User: The target is a type II toxin-antitoxin system RelE/ParE family toxin from Actinomycetes; the sequence may be one domain of it.
Target sequence: MRYDTVFRPEARAEIRKLPRNVAVKVFRKLPELENDPWAFGTTALVGNPEVRRLRVLAYRVIYTVEQGRMIIWAVHVGHRSDVYD
Starting nanobody, the first template, numbered sequentially along the chain: QVQLQESGGGLVQAGGSLRLSCAASERLSGLEKMGWFRQGPGKEREFAAAIILIIGLTYYADSVKGRFTISRDNDKNTVYLQMNSLKPDDTAVYYCAANDSVIVALIRSERTYHYWGQGTQVTVSS

In silico complex, binder last:
Amino acid sequence: MRYDTVFRPEARAEIRKLPRNVAVKVFRKLPELENDPWAFGTTALVGNPEVRRLRVLAYRVIYTVEQGRMIIWAVHVGHRSDVYD
Amino acid sequence: QVQLQESGGGLVQAGGSLRLSCAASERLSGLEKMGWFRQGPGKEREFAAAIILIIGLTYYADSVKGRFTISRDNDKNTVYLQMNSLKPDDTAVYYCAANDSVIVALIRSERTYHYWGQGTQVTVSS
Repeated sequence: MRYDTVFRPEARAEIRKLPRNVAVKVFRKLPELENDPWAFGTTALVGNPEVRRLRVLAYRVIYTVEQGRMIIWAVHVGHRSDVYD
Repeated sequence: QVQLQESGGGLVQAGGSLRLSCAASERLSGLEKMGWFRQGPGKEREFAAAIILIIGLTYYADSVKGRFTISRDNDKNTVYLQMNSLKPDDTAVYYCAANDSVIVALIRSERTYHYWGQGTQVTVSS
């Protein structure tokens, strides 16, 4: 089963402001998540396990999975501790 | 419900150029992708080009790459297909398609596009 991706308005605005190489890399990661939104390299958000996080360079993609869709809520710079990877 | 309207089709000589337009309805913020499919005489409908609207990432069928350019108007949620160096084999009905979600791995698959225009005829004479 493949999962569609839908972007919330705030996430769209954030994506349009990303460096071009980061934005392209986010979209190149989507095929992996379309197969498995829980794939290796994604994590559950602390305190809310239904909210998932994907790291792309210094940025984090925040998403949920609902009824066969991934909903992208935010894309923003991660915390300093998240950057050690 | 998204409504799509194509324009710009017509008759053109081989080697010529034509620009197709596809305007989406006034719900501009709800689409994630738009694309063009074409159906030549006696052939199955095939992918030509697509664009992911948020970042402008484009995709092309091998048969049109380098000759066709898909682009968008950020203000109107309108997509264009600039077709250069046209060949008789480009003769087809060209359909605009769109969807309010995306599966990037399936960007070329017509089954992932739920909104369709009525098509515009492009005829390339030798």
Every structure and every verdict on binding here is inferred by computation; nothing was measured.
Would the E32M, I54Y mutant be preferred over the template for engaging the target?

Advisor: No, the template is predicted to bind far better. Glu32, in CDR1, forms a salt bridge with the target's Arg12, and its side chain hydrogen-bonds to the backbone of the target's Phe7. Ile54, in CDR2, packs against Phe7, Arg12, Ile15 and Phe27 of the target. With both substitutions, the model finds no placement it trusts. Methionine has no charge to offer Arg12, which may contribute, but the pair can't be separated. The template is unchanged.

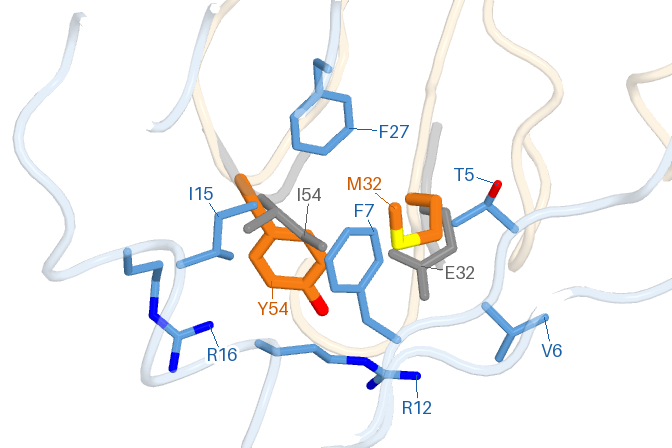
Close-up of E32M and I54Y, with the old side chains gray, the new ones orange and target residues, including Phe7, Arg12 and Phe27, blue. Throughout, dashed lines are the polar contacts of just the one model drawn; the description keeps to bonds found in a majority of the models.

User: What happens to binding of the target when the binder carries G56S, V102Y and I103R?

Advisor: Binding probably deteriorates, and by a large margin. Gly56, in CDR2, only grazes the target's Arg20. In CDR3, Val102 pairs backbone to backbone with the target's Thr5, while Ile103 packs against Arg2, Asp4 and Glu34. The mutant has no reliable predicted pose, so its new contacts can't be read. Tyrosine is much bulkier than valine and may not fit at 102, though any of the three substitutions could be responsible. The template stays.

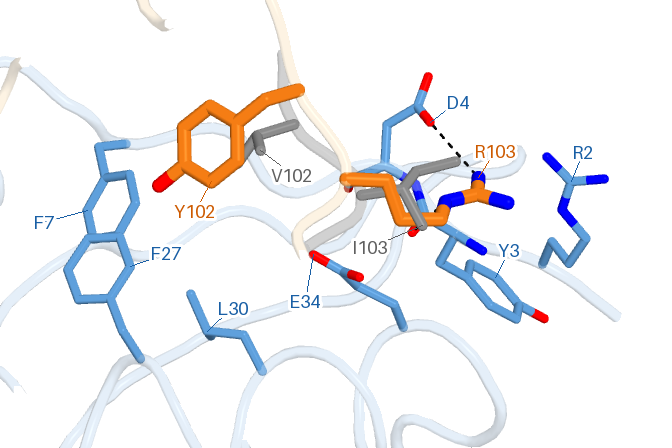
Close-up of V102Y and I103R near the target's Arg2, Asp4, Phe27 and Glu34.

User: Judge the E32R, L106I mutant: does binding to the target drop?

Advisor: Yes, it is predicted to drop steeply. Position 32 goes from a negative side chain to a positive one, facing the target's Arg12. Like charges repel, which probably hurts. Leu106, in CDR3, packs on the target's Arg2, and isoleucine is a similar greasy residue of different shape. No dependable pose emerges for the mutant, so the share due to each substitution is unknown. The template is retained.

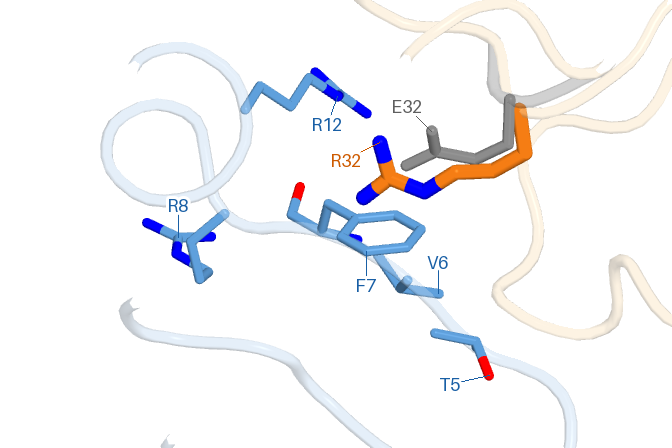
Close-up of E32R, laid onto the earlier design's pose, near the target's Phe7 and Arg12.

User: I'm curious whether V102L with I103N leaves the target bound more firmly than the template does.

Advisor: Yes, more firmly, according to the predictions. Leu102 keeps the backbone pairing with the target's Thr5 and adds packing on Phe7 and Phe27. Asn103 gives up Ile103's packing on Arg2, but its side chain now hydrogen-bonds to Asp4 and to the backbone of Tyr3, and it still packs on Glu34. Elsewhere, Leu57 in CDR2 gains packing on Arg28, while Glu32 loses its contacts with Phe7. A polar side chain probably suits the polar surroundings of position 103, but the two substitutions were made together. Both are carried forward into the new template.

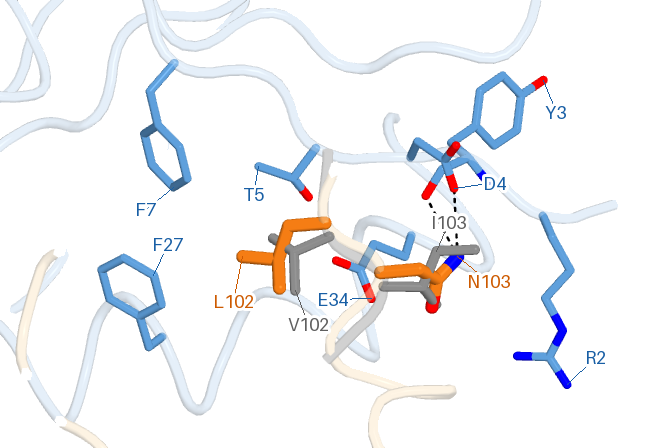
Close-up of V102L and I103N near the target's Tyr3, Asp4, Thr5, Phe7, Phe27 and Glu34.

User: Suppose G30N were introduced into this new template. What would happen to its binding?

Advisor: It would likely improve. The contacts don't explain why: position 30, in CDR1, has no steady contact with the target as either glycine or asparagine, and the only listed change is that Leu57 loses its packing on the target's Arg28. The gain is a prediction without a visible cause at the interface. G30N joins the template.

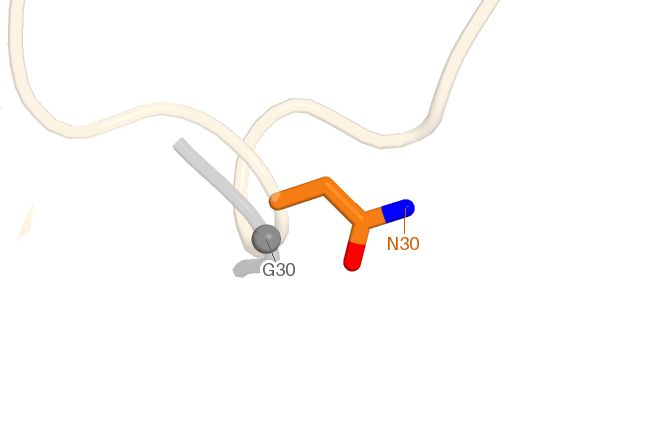
Close-up of G30N, with no target residue close enough to be drawn.

User: Would the E32S mutant be preferred over the template for engaging the target?

Advisor: No, the template is predicted to bind far better. This substitution stands alone, so the loss belongs to it. Glu32 holds a salt bridge with the target's Arg12; serine is small and uncharged and cannot replace it. The model also loses confidence in where the binder sits. Glu32 remains in the template.

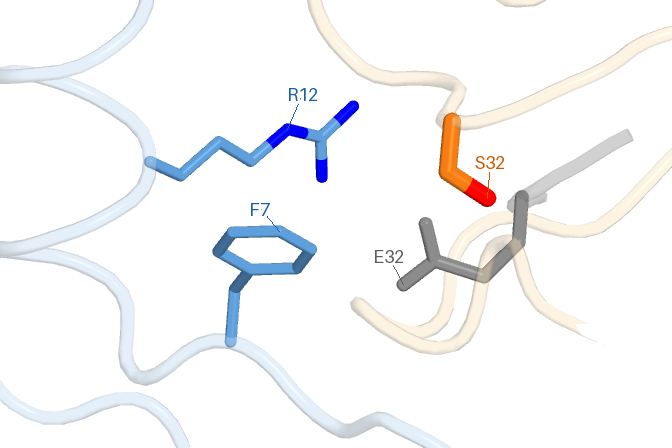
Close-up of E32S near the target's Phe7 and Arg12.

User: What happens to binding when the binder carries I54M, Y59W and V104L?

Advisor: Binding probably deteriorates, plainly but less drastically than with E32S. The contacts alone would not suggest it. Met54 keeps Ile54's packing on the target's Arg12, Ile15 and Phe27 and adds Phe7. Trp59, in CDR2, grazes Arg28 just as Tyr59 did. Leu104, in CDR3, keeps the packing on Leu30 and Pro31 and the backbone hydrogen bond to Glu34, and adds Phe27. Leu102 also gains packing on Phe27, while Asn103 gains a hydrogen bond to Asp4 but loses its packing on Glu34. More contacts do not guarantee a better predicted binder. The template stands.

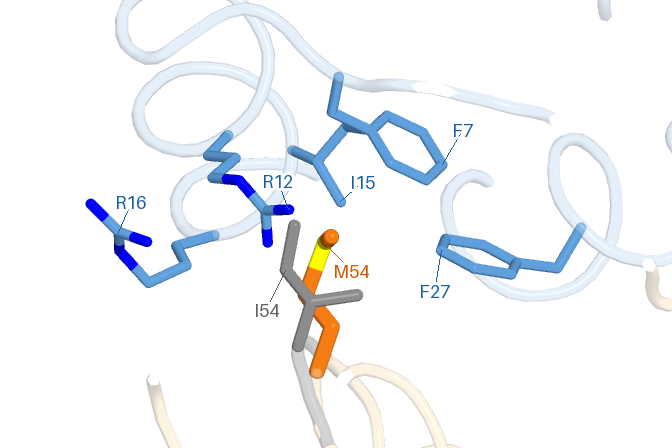
Close-up of I54M near the target's Phe7, Arg12, Ile15 and Phe27.

User: Judge the Y59H, L106F mutant: does binding to the target drop?

Advisor: Yes, a large drop is predicted. His59 loses the slight touch that Tyr59 had on the target's Arg28. Phe106 packs on Arg2, where Leu106 has no steady contact in this template. Ile54 gains packing on Phe7, and Asn103 swaps its packing on Glu34 for a hydrogen bond to Asp4. These shifts don't account for so large a loss, and neither substitution can be singled out. The template is kept.

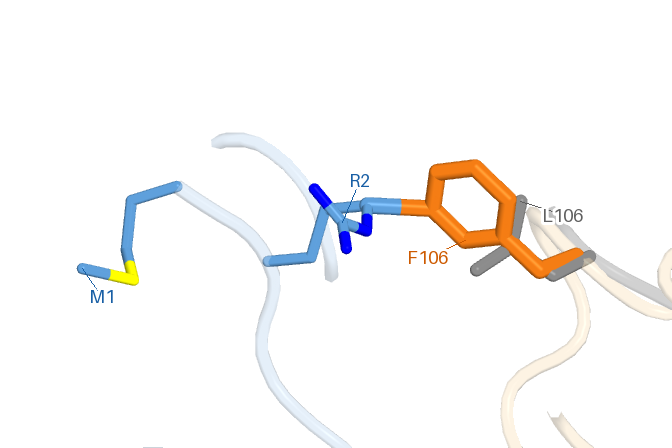
Close-up of L106F near the target's Met1 and Arg2.

User: Does G56W with L102Y leave the target bound more firmly than the template does?

Advisor: No, far less firmly, by prediction. Gly56 barely meets the target's Arg20, and Leu102 pairs backbone to backbone with Thr5. Both positions receive large aromatic rings, and the model no longer settles on a pose. Crowding is a reasonable inference, but the result doesn't show which ring matters more. Neither substitution is adopted.

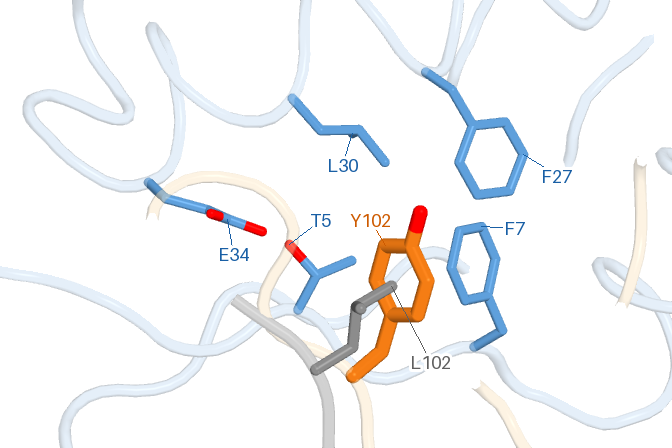
Close-up of L102Y near the target's Thr5, Phe7, Phe27 and Glu34.

User: Suppose E32P were introduced into the binder. What would happen to its binding?

Advisor: It would probably weaken greatly. Proline, like serine, carries no charge, so it cannot keep Glu32's salt bridge with the target's Arg12. Again the substitution is alone, and again the predicted pose becomes unreliable. The template keeps Glu32.

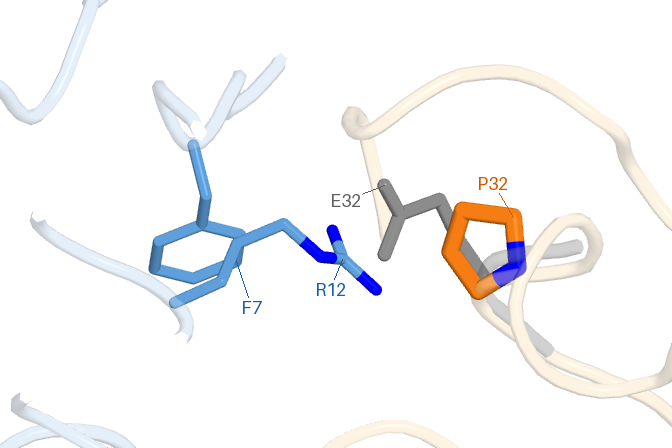
Close-up of E32P, laid onto the earlier design's pose, near the target's Phe7 and Arg12.

User: Would the N30F, L102V mutant be preferred over the template?

Advisor: No, the template is predicted to bind far better, even though the mutant shows extra contacts. Phe30 brushes the target's Arg12, where Asn30 touches nothing steadily. Val102 keeps the backbone pairing with Thr5 and packs on that residue. Glu32 regains its hydrogen bond to the backbone of Phe7 and its packing there, and Ile54 also reaches Phe7. The contacts therefore leave the loss unexplained, and the two substitutions remain tangled. The template does not change.

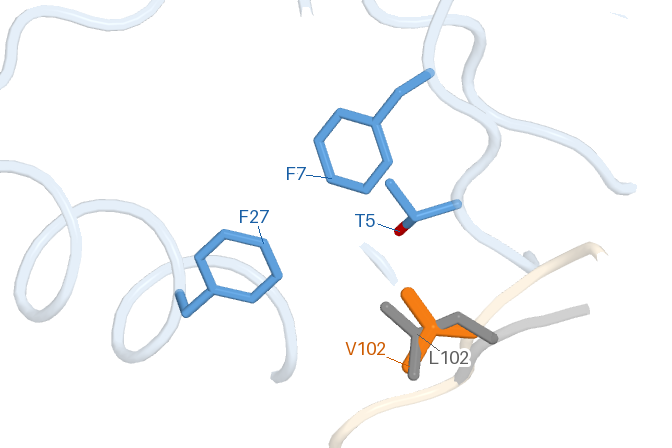
Close-up of L102V near the target's Thr5, Phe7 and Phe27.

User: What happens to binding when the binder carries L57I, L102V and A105S?

Advisor: Binding probably deteriorates sharply. In the template, Leu57 packs on the target's Val24, Leu102 pairs with Thr5 through the backbone, and Ala105 packs on Pro31 while its backbone hydrogen-bonds to Glu34. The mutant yields no trustworthy pose. Serine is more polar than alanine and may suit the contact with Pro31 less well, but the blame can't be divided among three substitutions. All three are left out.

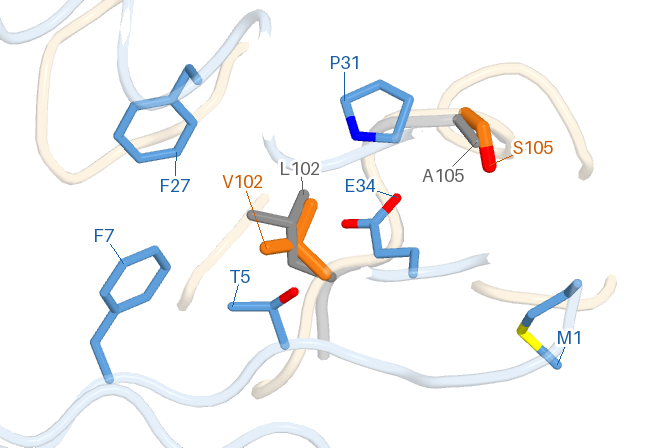
Close-up of L102V and A105S near the target's Thr5, Phe7, Pro31 and Glu34.

User: Judge the S101V, S109N, T112S mutant: does binding to the target drop?

Advisor: No, it is predicted to climb. All three positions are in CDR3. Ser101 only skims the target's Asp4, whereas Val101 packs on it, and Leu102 gains packing on Phe7. Positions 109 and 112 have no steady target contact before or after. Valine's larger nonpolar side chain may help by covering more surface, but the contribution of the other two is unknown. All three substitutions enter the template.

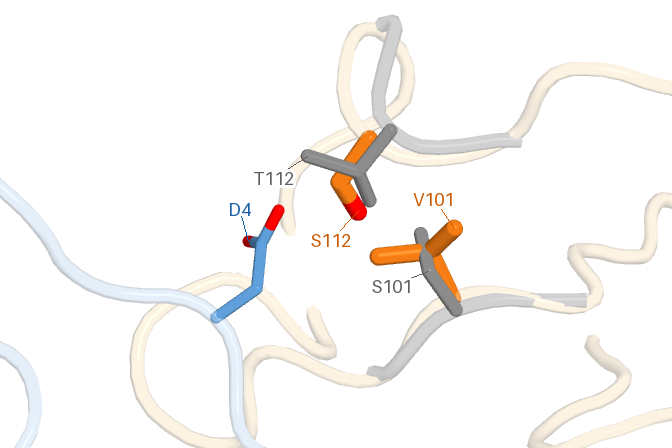
Close-up of S101V and T112S near the target's Asp4.

User: Does L102S with L106I leave the target bound more firmly than this template does?

Advisor: No, far less firmly, the predictions say. Ser102 retains the backbone pairing with the target's Thr5 and packs on it, but loses Leu102's packing on Phe7. Ile106 barely reaches Arg2, on which Leu106 packs. Small, polar serine is probably a poor partner for the aromatic Phe7, though L106I may share the blame. The template is unchanged.

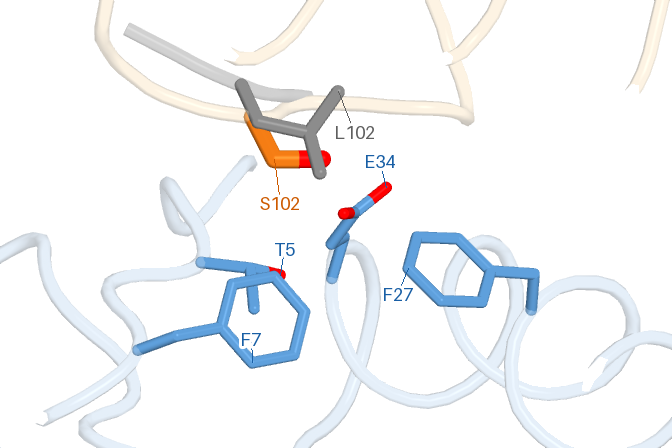
Close-up of L102S near the target's Thr5, Phe7 and Phe27.

User: Suppose G56R, N103L and A105G were introduced. What would happen to binding?

Advisor: It would probably weaken considerably. Arg56 gains a backbone hydrogen bond to the target's Arg20, and Leu102 adds packing on Phe27. Against that, Leu103 still packs on Glu34 but loses Asn103's hydrogen bond to the backbone of Tyr3, and Gly105 keeps its backbone hydrogen bond to Glu34 but loses the packing on Pro31. Leucine's side chain cannot hydrogen-bond, a likely part of the cost, though not an isolated one. The template stays.

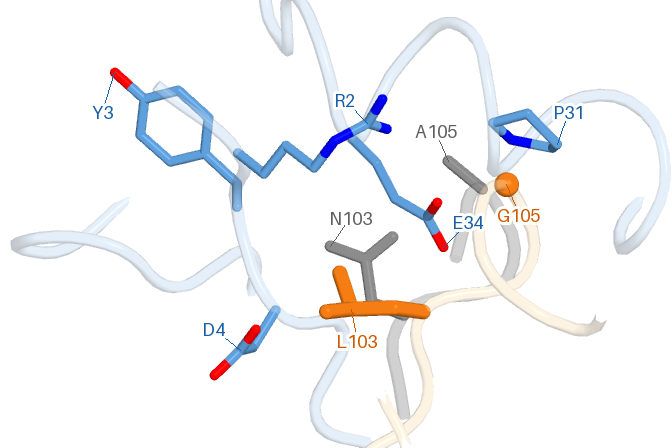
Close-up of N103L and A105G near the target's Tyr3, Asp4, Pro31 and Glu34.

User: Would the I55L, L57Y, N103L mutant be preferred over the template?

Advisor: No, the template is predicted to bind far better. Ile55, in CDR2, packs on the target's Ala23 and Phe27 and makes a backbone hydrogen bond to Arg20. Leu57 packs on Val24, and Asn103 bonds to the backbone of Tyr3 and packs on Glu34. The mutant's pose is too uncertain to compare. Leu103 again lacks a polar group, which may matter, but three substitutions changed at once. None is kept.

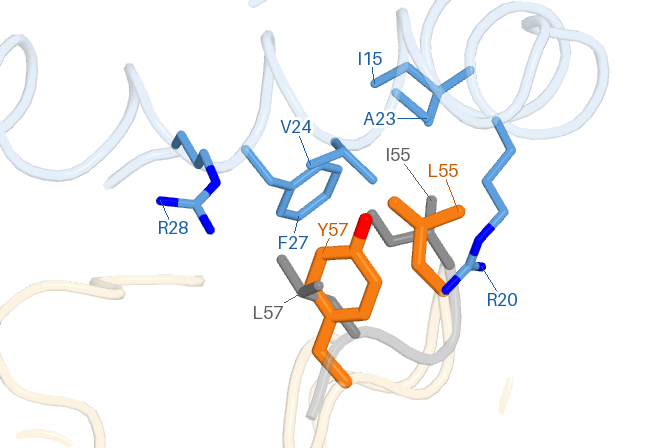
Close-up of I55L and L57Y near the target's Arg20, Ala23, Val24 and Phe27.

User: What happens to binding when the binder carries L102V alone?

Advisor: Binding probably deteriorates, again by a wide margin, and here the loss can be assigned to one substitution. Val102 keeps the backbone pairing with the target's Thr5 and packs on that residue, but loses the packing on Phe7. Valine is shorter than leucine, which probably explains the lost reach. Leu102 stays.

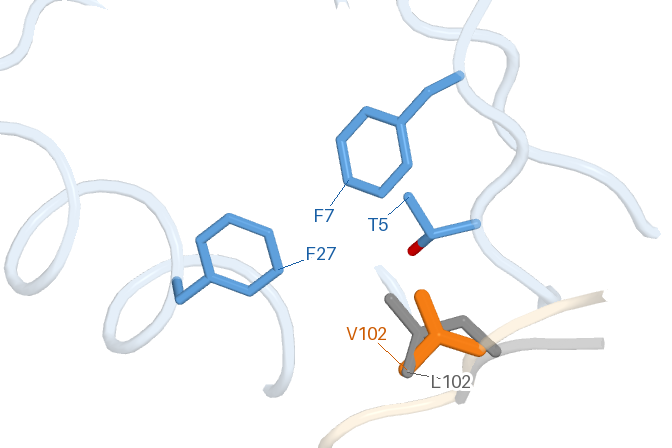
Close-up of L102V near the target's Thr5, Phe7 and Phe27.

User: Which design is the overall best, then?

Advisor: It is the template that came out of S101V, S109N and T112S, which also carries G30N, V102L and I103N. It is predicted to bind far better than the starting nanobody.
Best design: QVQLQESGGGLVQAGGSLRLSCAASERLSNLEKMGWFRQGPGKEREFAAAIILIIGLTYYADSVKGRFTISRDNDKNTVYLQMNSLKPDDTAVYYCAANDVLNVALIRNERSYHYWGQGTQVTVSS

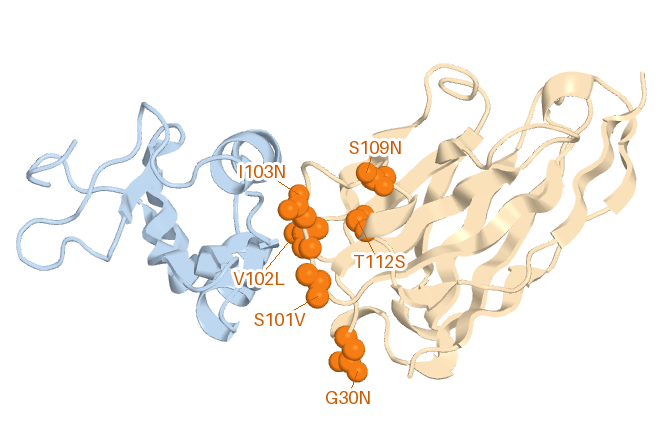
The whole final complex, with the target pale blue, the binder pale orange and the side chains that differ from the start shown as orange spheres.

User: What does this target want from a binder?

Advisor: The predictions favor a negative side chain at position 32 to meet the target's Arg12. Glutamate is the only residue there that holds up: serine and proline each fail alone, and methionine and arginine fail in company.

Position 102 favors leucine, which pairs with Thr5 through its backbone and packs on Phe7. Valine alone is predicted to be much worse; serine and tyrosine also fail, but alongside other changes. Position 103 seems to favor asparagine, whose side chain bonds to the backbone of Tyr3; arginine and leucine both appear in losing mutants, never alone. Valine at 101, packing on Asp4, is a reasonable but unisolated choice.

In CDR2, nonpolar Ile52, Ile54, Ile55 and Leu57 cover Phe27, Ile15, Ala23 and Val24. Changes tried at 54, 55 and 57 all came in losing combinations, so keeping these residues is the cautious course. The same goes for Gly56 and, in CDR3, for Val104, Ala105 and Leu106, beside Leu30, Pro31, Glu34 and Arg2.

Avoid removing the charge at 32 or shortening the side chain at 102. Don't judge by contacts alone either: some mutants gain contacts and are still predicted to bind worse, while G30N helps without touching the target.